# Fitting a minibinder to the strands of a thioesterase

The starting design is a 93-residue minibinder that lays its first strand alongside a strand of the target, a thioesterase from Sandaracinus sp., and rests its second helix on the adjoining sheet. All structures and binding outcomes here are computed, not measured in an assay.

Target sequence: MGIEMGVEDGAVLATMRYGDRLIGNFVHRALHGGTLGALLESAAVFELLHAGRGETLPRIVNITVEYLRSASDRDTYASASLVKVGRRVANVRAIAWQDDPSRPVASAHCHFLV

Starting design: SEELLDELADRVIEVAELDPDDADDIREILRDTVDRLVEAGPQISPEGHPVFLRIGFGDRTLDINLTYTPEEANNPEALLRELIRAVDEQAAQ

Binder residues Pro50, Phe52, Arg54 and Gly56 form backbone hydrogen bonds with target Tyr67, Val65, Ile63 and Val61, respectively. Binder Asp22 and Asp25 form salt bridges with target Arg88. Every edit is to the binder, and each mutant is built from and compared with the reference, the best design so far.

## The paired strands and the helix beside them

What does E28D+F52M+I55N do? Binder Glu28 pairs with target Lys84, Phe52 lies against target Val65, and Ile55 grazes target Val61 and Asn62.

Prediction: The score is about level, and the reference stays. Asp28 loses the salt bridge, Met52 preserves the old contacts, and Asn55 hydrogen-bonds to target Asn62. Gains and losses may cancel.

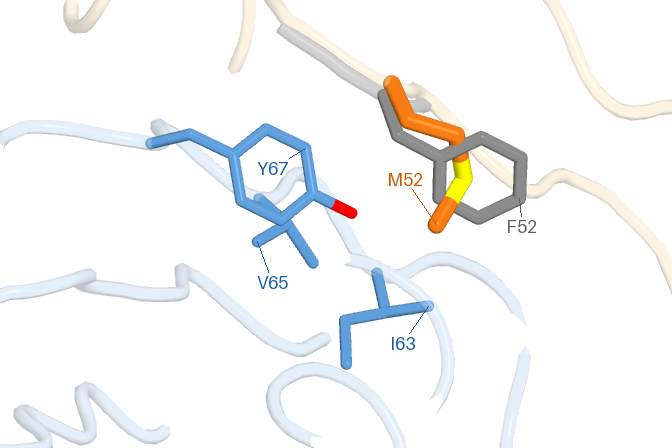
F52M, with the old side chain gray, the new one orange, and target Ile63, Val65 and Tyr67 blue. The close-ups each come from a single predicted structure, whose polar contacts are dashed; the text goes by what most predictions agree on, which may be fewer bonds.

What about I55W alone, enlarging the strand residue that only brushes target Val61 and Asn62?

Prediction: The edit is predicted to stabilize the complex and enters the reference. Trp55 rests against both target residues, and binder Ile29 gains contact with target Val89. The broad indole ring probably covers surface that isoleucine cannot reach.

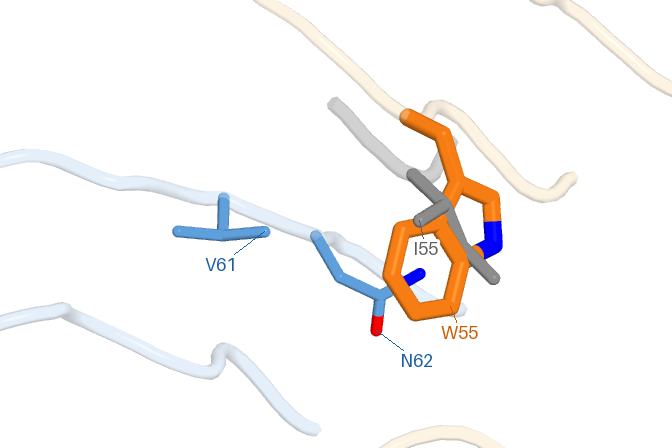
I55W beside target Val61 and Asn62.

How does E28V+I29L+L53A fare? Binder Glu28 now has no steady partner, Ile29 touches target Asn62, Val89 and His111, and Leu53 meets target Thr64.

Prediction: This is a far poorer predicted binder. Leu29 keeps only target His111, and binder Asp25 loses its salt bridge. Ala53 still reaches target Thr64, but shrinking it while reshaping position 29 may loosen the fit of helix and strand.

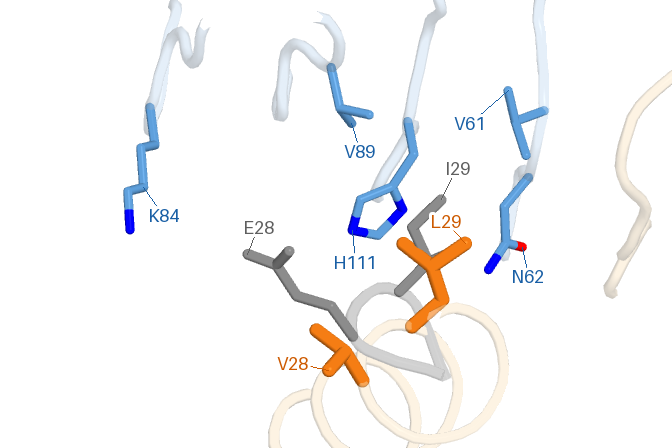
I29L and E28V near target Asn62, Lys84, Val89 and His111.

What follows from D32Q+R36T+P50I? On the binder's helix, Asp32 hydrogen-bonds to target Asn91 and His111, and Arg36 leans on target His109. On the strand, Pro50 pairs with target Tyr67.

Prediction: The calculation strongly disfavors the mutant and finds no reliable bound arrangement. Losing proline's rigidity might unsettle the strand, but no single edit can be blamed.

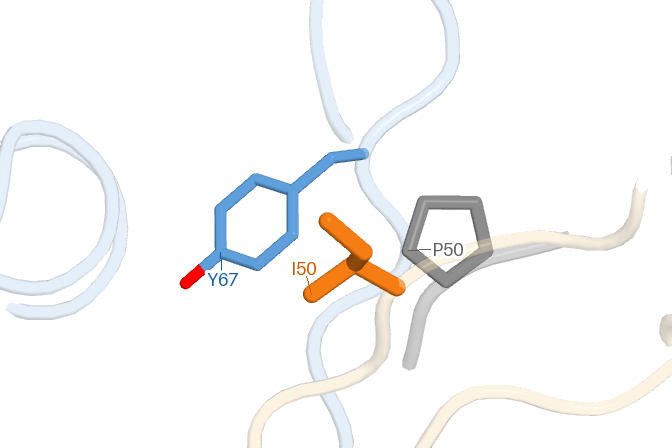
P50I next to target Tyr67.

What happens with E28D+P50V+W55N? Binder Glu28 lacks a stable contact, Pro50 sits against target Tyr67, and Trp55 covers target Val61 and Asn62.

Prediction: The result is a predicted loss. The binder shifts, with Val50 bonding to the backbone of target Val65 in place of binder Phe52, and Asn55 hardly reaching target Val61. The strand appears to slip out of register when proline and tryptophan are both gone.

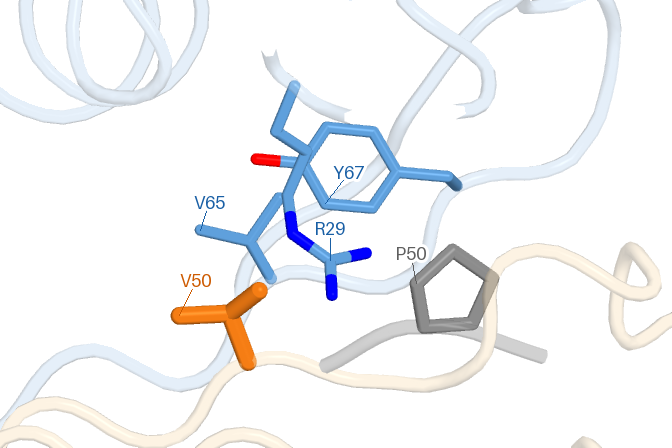
P50V with target Arg29, Val65 and Tyr67, the old binder overlaid on the mutant's pose.

Where does R54E+F57P+Y68M lead? Binder Arg54 bonds through its backbone to the target strand and touches target Ile63. Phe57, in the following loop, meets target Ile60 and Val61, while Tyr68, on the second strand, skims target Glu66.

Prediction: The mutant is far inferior by the score. Glu54 keeps the backbone bonds but stops packing against target Ile63, Pro57 retains only target Val61, and Met68 has no steady partner. Backbone pairing seems to need support from side chains.

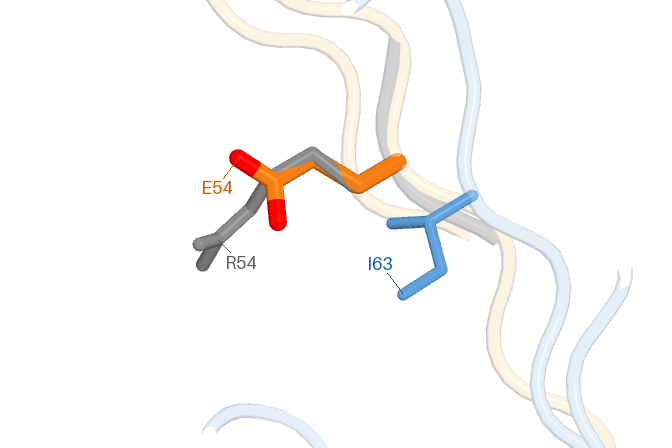
R54E beside target Ile63.

## The sheet face and the ends of the strand

What is the effect of T33E+R36K+L53M? Binder Thr33 and Leu53 both contact target Thr64, and Arg36 lies on target His109.

Prediction: The edits are predicted to destabilize the complex. Lys36 and Met53 keep those partners and Glu33 adds hydrogen bonds to target Thr64 and His111, but binder Ile29 leaves target Asn62. Burying a carboxylate may cost more than its bonds repay.

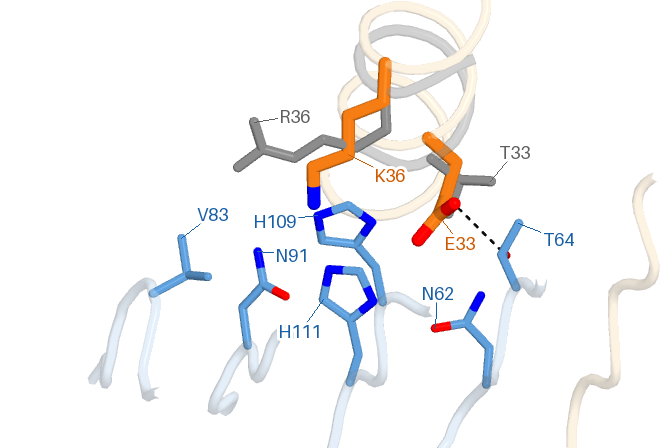
T33E and R36K among target Thr64, His109 and His111.

How about P50M+W55A+F57Y? Binder Pro50 holds target Tyr67 at one end of the pairing, while Trp55 and Phe57 cover target Ile60 through Asn62 at the other.

Prediction: The predicted loss is large, and the binder cannot be placed with confidence. Changing both ends at once, including removing the indole, plausibly leaves the strand poorly anchored.

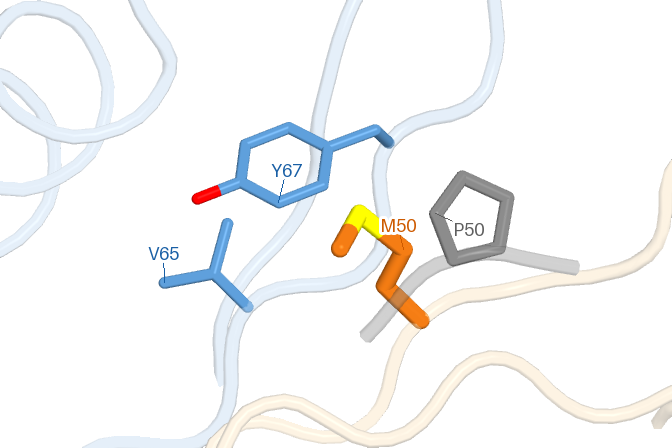
P50M with target Val65 and Tyr67, the mutant overlaid on the reference pose.

What comes of I29V+D32R+Y68K? Binder Ile29 touches target Asn62, Val89 and His111, Asp32 bonds to target Asn91 and His111, and Tyr68 grazes target Glu66.

Prediction: Predicted binding is essentially unchanged, and the edits are not kept. Lys68 forms a salt bridge with target Glu66, while Val29 loses target Val89 and Arg32 crowds the likewise positive target Lys84. Attraction at one site may offset repulsion at the other.

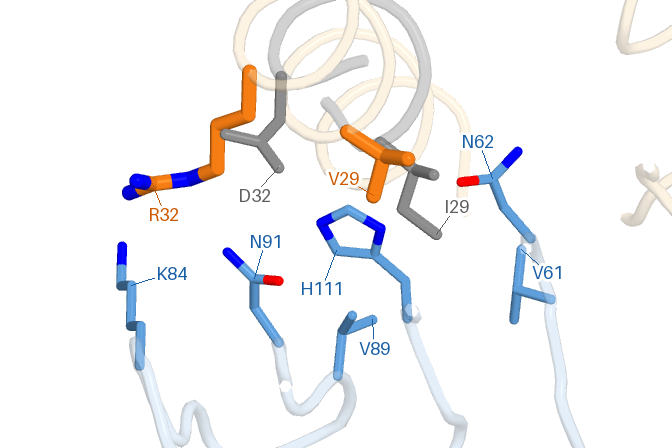
I29V and D32R near target Lys84, Val89, Asn91 and His111.

What does I29Y+L53H+F57I bring? Binder Ile29 sits among target Asn62, Val89 and His111, Leu53 on target Thr64, and Phe57 on target Ile60 and Val61.

Prediction: The mutant is heavily disfavored by the calculation, with no dependable pose. Tyrosine may be too bulky at 29, or histidine too polar at 53, but the effects cannot be separated.

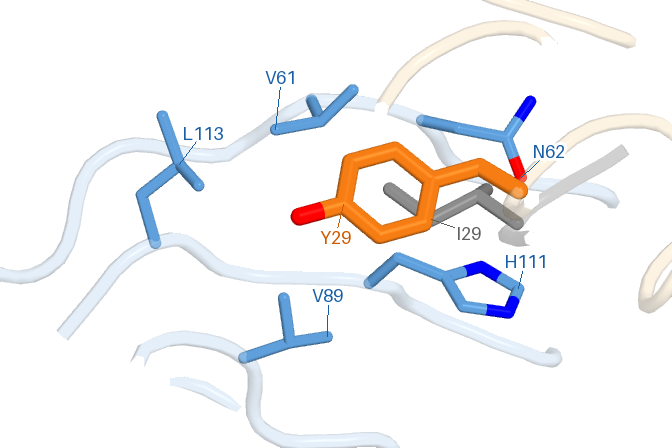
I29Y amid target Val61, Asn62, Val89, His111 and Leu113.

And I29P+R36K+V51A? Binder Ile29 faces that same patch, Arg36 touches target His109, and Val51 meets target Glu66.

Prediction: This is a much poorer predicted binder, and its placement is uncertain. Proline lacks the backbone hydrogen that a helix relies on, so distortion at 29 is a likely contributor.

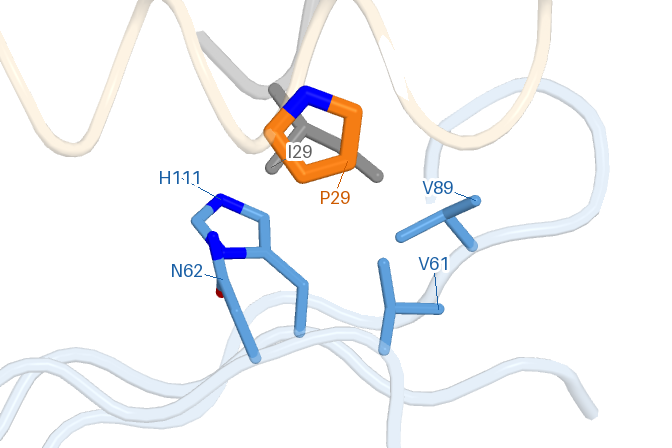
I29P facing target Val61, Asn62, Val89 and His111.

## Around target Glu66 and Tyr67

How does L37F+H49Q+R54Y compare? Binder Leu37 lightly touches target Thr64 and Glu66 from the helix, His49 rests on target Leu68, and Arg54 bonds to target Asn62 and Ile63.

Prediction: It is inferior by the score. The binder moves, with Phe37 against target Thr64, Gln49 disengaged and Tyr54 on target Gly33. Backbone bonds at binder positions 50 and 54 disappear, which probably outweighs the new aromatic contacts.

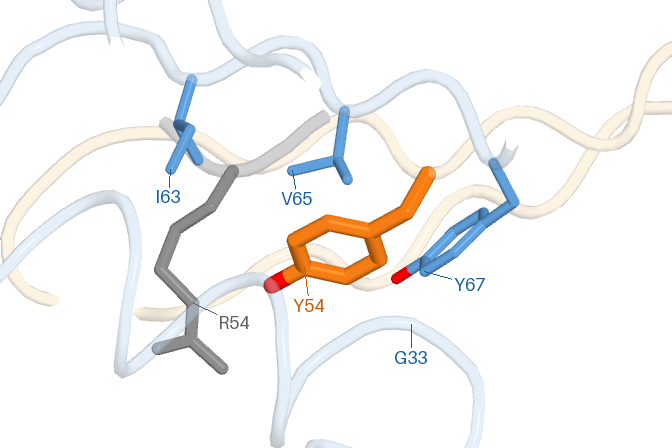
R54Y with target Gly33, Ile63, Val65 and Tyr67, the old binder overlaid on the mutant's pose.

What happens with A40D+H49R+P50K? Binder Ala40, on the helix, just reaches target Glu66, His49 touches target Leu68, and Pro50 pairs with target Tyr67.

Prediction: The calculation favors this mutant, which becomes the reference. Arg49 keeps target Leu68 and adds a salt bridge to target Glu66, while Lys50 preserves the backbone bond. The bridge may outweigh placing Asp40 near that same negative charge, though no edit is tested alone.

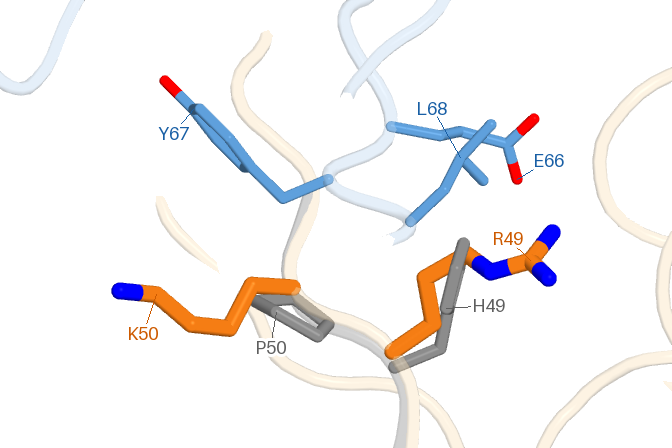
H49R and P50K alongside target Glu66, Tyr67 and Leu68.

## The flanking loops, strand and helix

What does D22H+R36M+F52W change? Binder Asp22 bridges from a loop to target Arg88, Arg36 now hydrogen-bonds to target His109, and Phe52 lies on target Val65 and Tyr67.

Prediction: Together they give a predicted loss. His22 hydrogen-bonds to target Arg88 and touches target Leu113, Met36 keeps only its packing, and Trp52 additionally reaches target Ile63. Binder Asp32, Thr33 and Leu37 lose contacts, suggesting a less well seated helix.

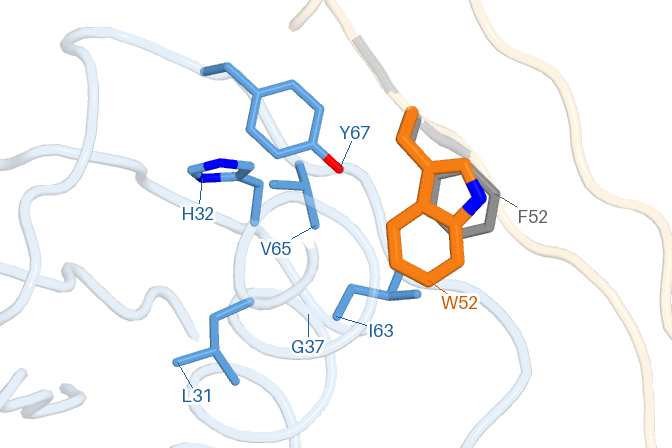
F52W near target Ile63, Val65 and Tyr67.

What about D22R+R49Q+W55L? Binder Asp22 and Arg49 form salt bridges with target Arg88 and Glu66, respectively, and Trp55 covers target Val61 and Asn62.

Prediction: The combination is predicted to destabilize the complex greatly. Arg22 faces a like charge, Gln49 trades its bridge for a hydrogen bond to the backbone of target Tyr67, and Leu55 loses target Val61. Poorer charge matching and thinner packing probably add up.

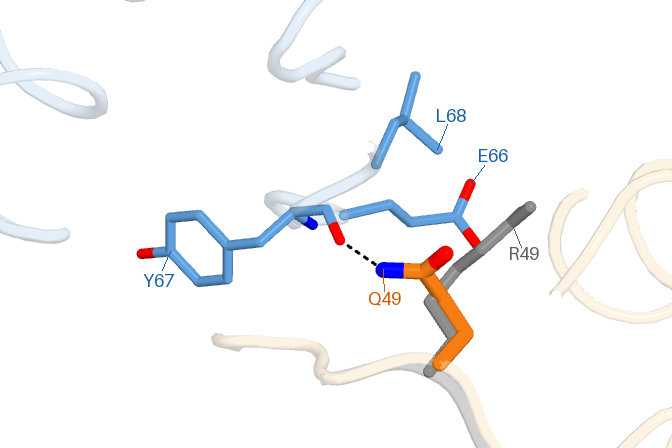
R49Q beside target Glu66, Tyr67 and Leu68.

How does S45F+R49F+W55N turn out? Binder Ser45 sits in a loop without a regular partner, Arg49 engages target Glu66 and Leu68, and Trp55 lies over target Val61 and Asn62.

Prediction: It is far inferior by the score, and no trustworthy pose emerges. Phenylalanine cannot form arginine's salt bridge and asparagine offers little of tryptophan's surface, so both ends of the strand may suffer.

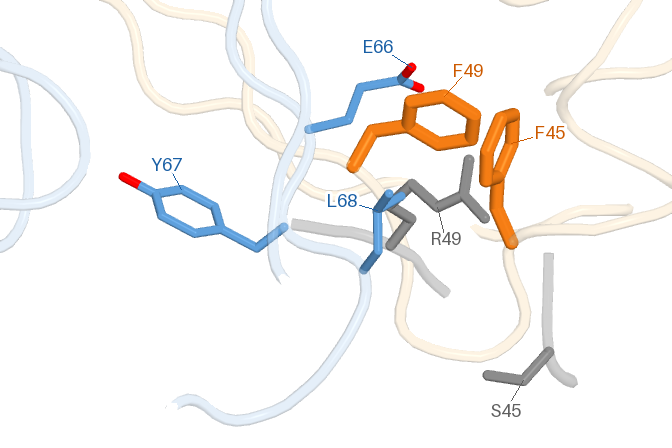
R49F and S45F with target Glu66, Tyr67 and Leu68, the mutant overlaid on the reference pose.

What results from D22L+K50P+F57D? Binder Asp22 pairs with target Arg88, Lys50 with target Tyr67, and Phe57 touches target Arg59, Ile60 and Val61.

Prediction: This is a better predicted binder and the new reference. Leu22 settles against target Leu113, Pro50 keeps the backbone bond, and Asp57 forms a salt bridge with target Arg59. These contacts, perhaps helped by proline's stiffness, appear to outweigh losing the bridge at 22 and the hydrogen bonds of binder Asp32.

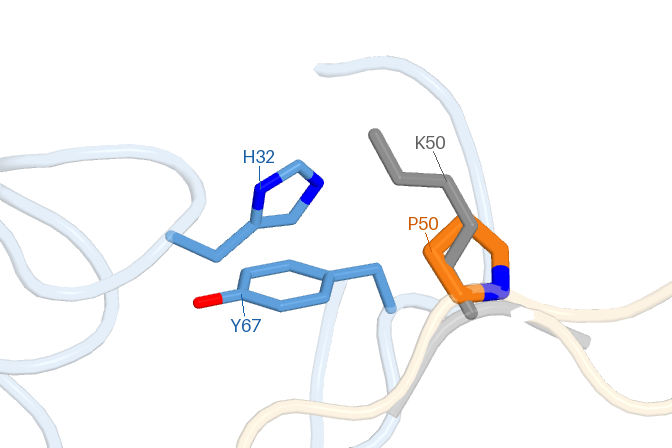
K50P near target His32 and Tyr67.

What does R36T do alone, where binder Arg36 both touches and hydrogen-bonds to target His109?

Prediction: The score hardly moves, so Arg36 stays. Thr36 keeps the packing without the bond, and binder Asp32 regains its hydrogen bond to target His111. Arginine seems dispensable, suggesting that the predicted loss with D32Q+R36T+P50I owes more to the other edits or their combination.

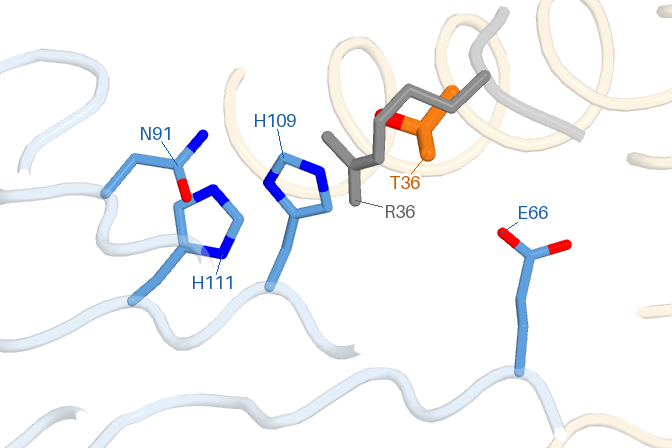
R36T among target Glu66, Asn91, His109 and His111.

## The whole interface

The best design carries D22L+A40D+H49R+I55W+F57D. It is a far better predicted binder than the start, with a confidently modelled interface.

Final design: SEELLDELADRVIEVAELDPDLADDIREILRDTVDRLVEDGPQISPEGRPVFLRWGDGDRTLDINLTYTPEEANNPEALLRELIRAVDEQAAQ

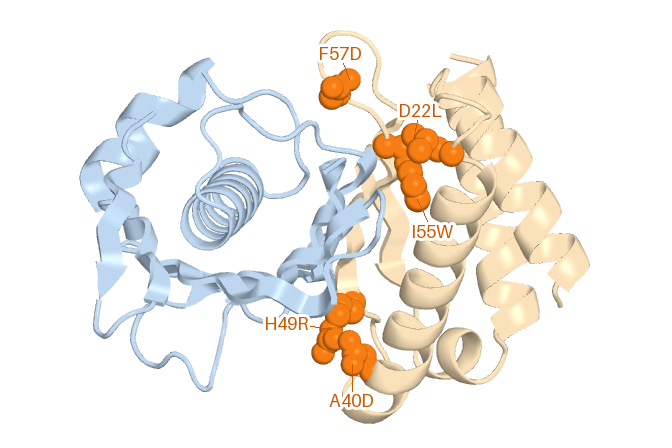
The final complex, with the target pale blue, the binder pale orange, and side chains that differ from the start as orange spheres.

The predictions favor a binder strand held in register against target Val61 through Tyr67 by backbone bonds from positions 50, 52, 54 and 56. Proline suits binder position 50, and lysine is tolerated, while Phe52 and Arg54 are worth retaining. A large aromatic at 55 has the clearest support, since I55W is the only predicted gain traced to one edit.

In combination, the calculation also favors complementary charges at the ends of the pairing, with binder Arg49 facing target Glu66 and binder Asp57 facing target Arg59, along with a hydrophobic residue at 22 against target Leu113. Over the sheet, it prefers a branched aliphatic such as Ile29, a small uncharged Thr33 and a hydrophobic Leu53, with Asp25 pairing to target Arg88. Binder position 36 accepts arginine or threonine.

Mutants disfavored by the calculation suggest what to avoid, although each carries several edits: proline or a bulky ring at 29, an acid at 33, a positive charge facing target Arg88, a smaller residue in place of Trp55, and changes that pull the strand out of register.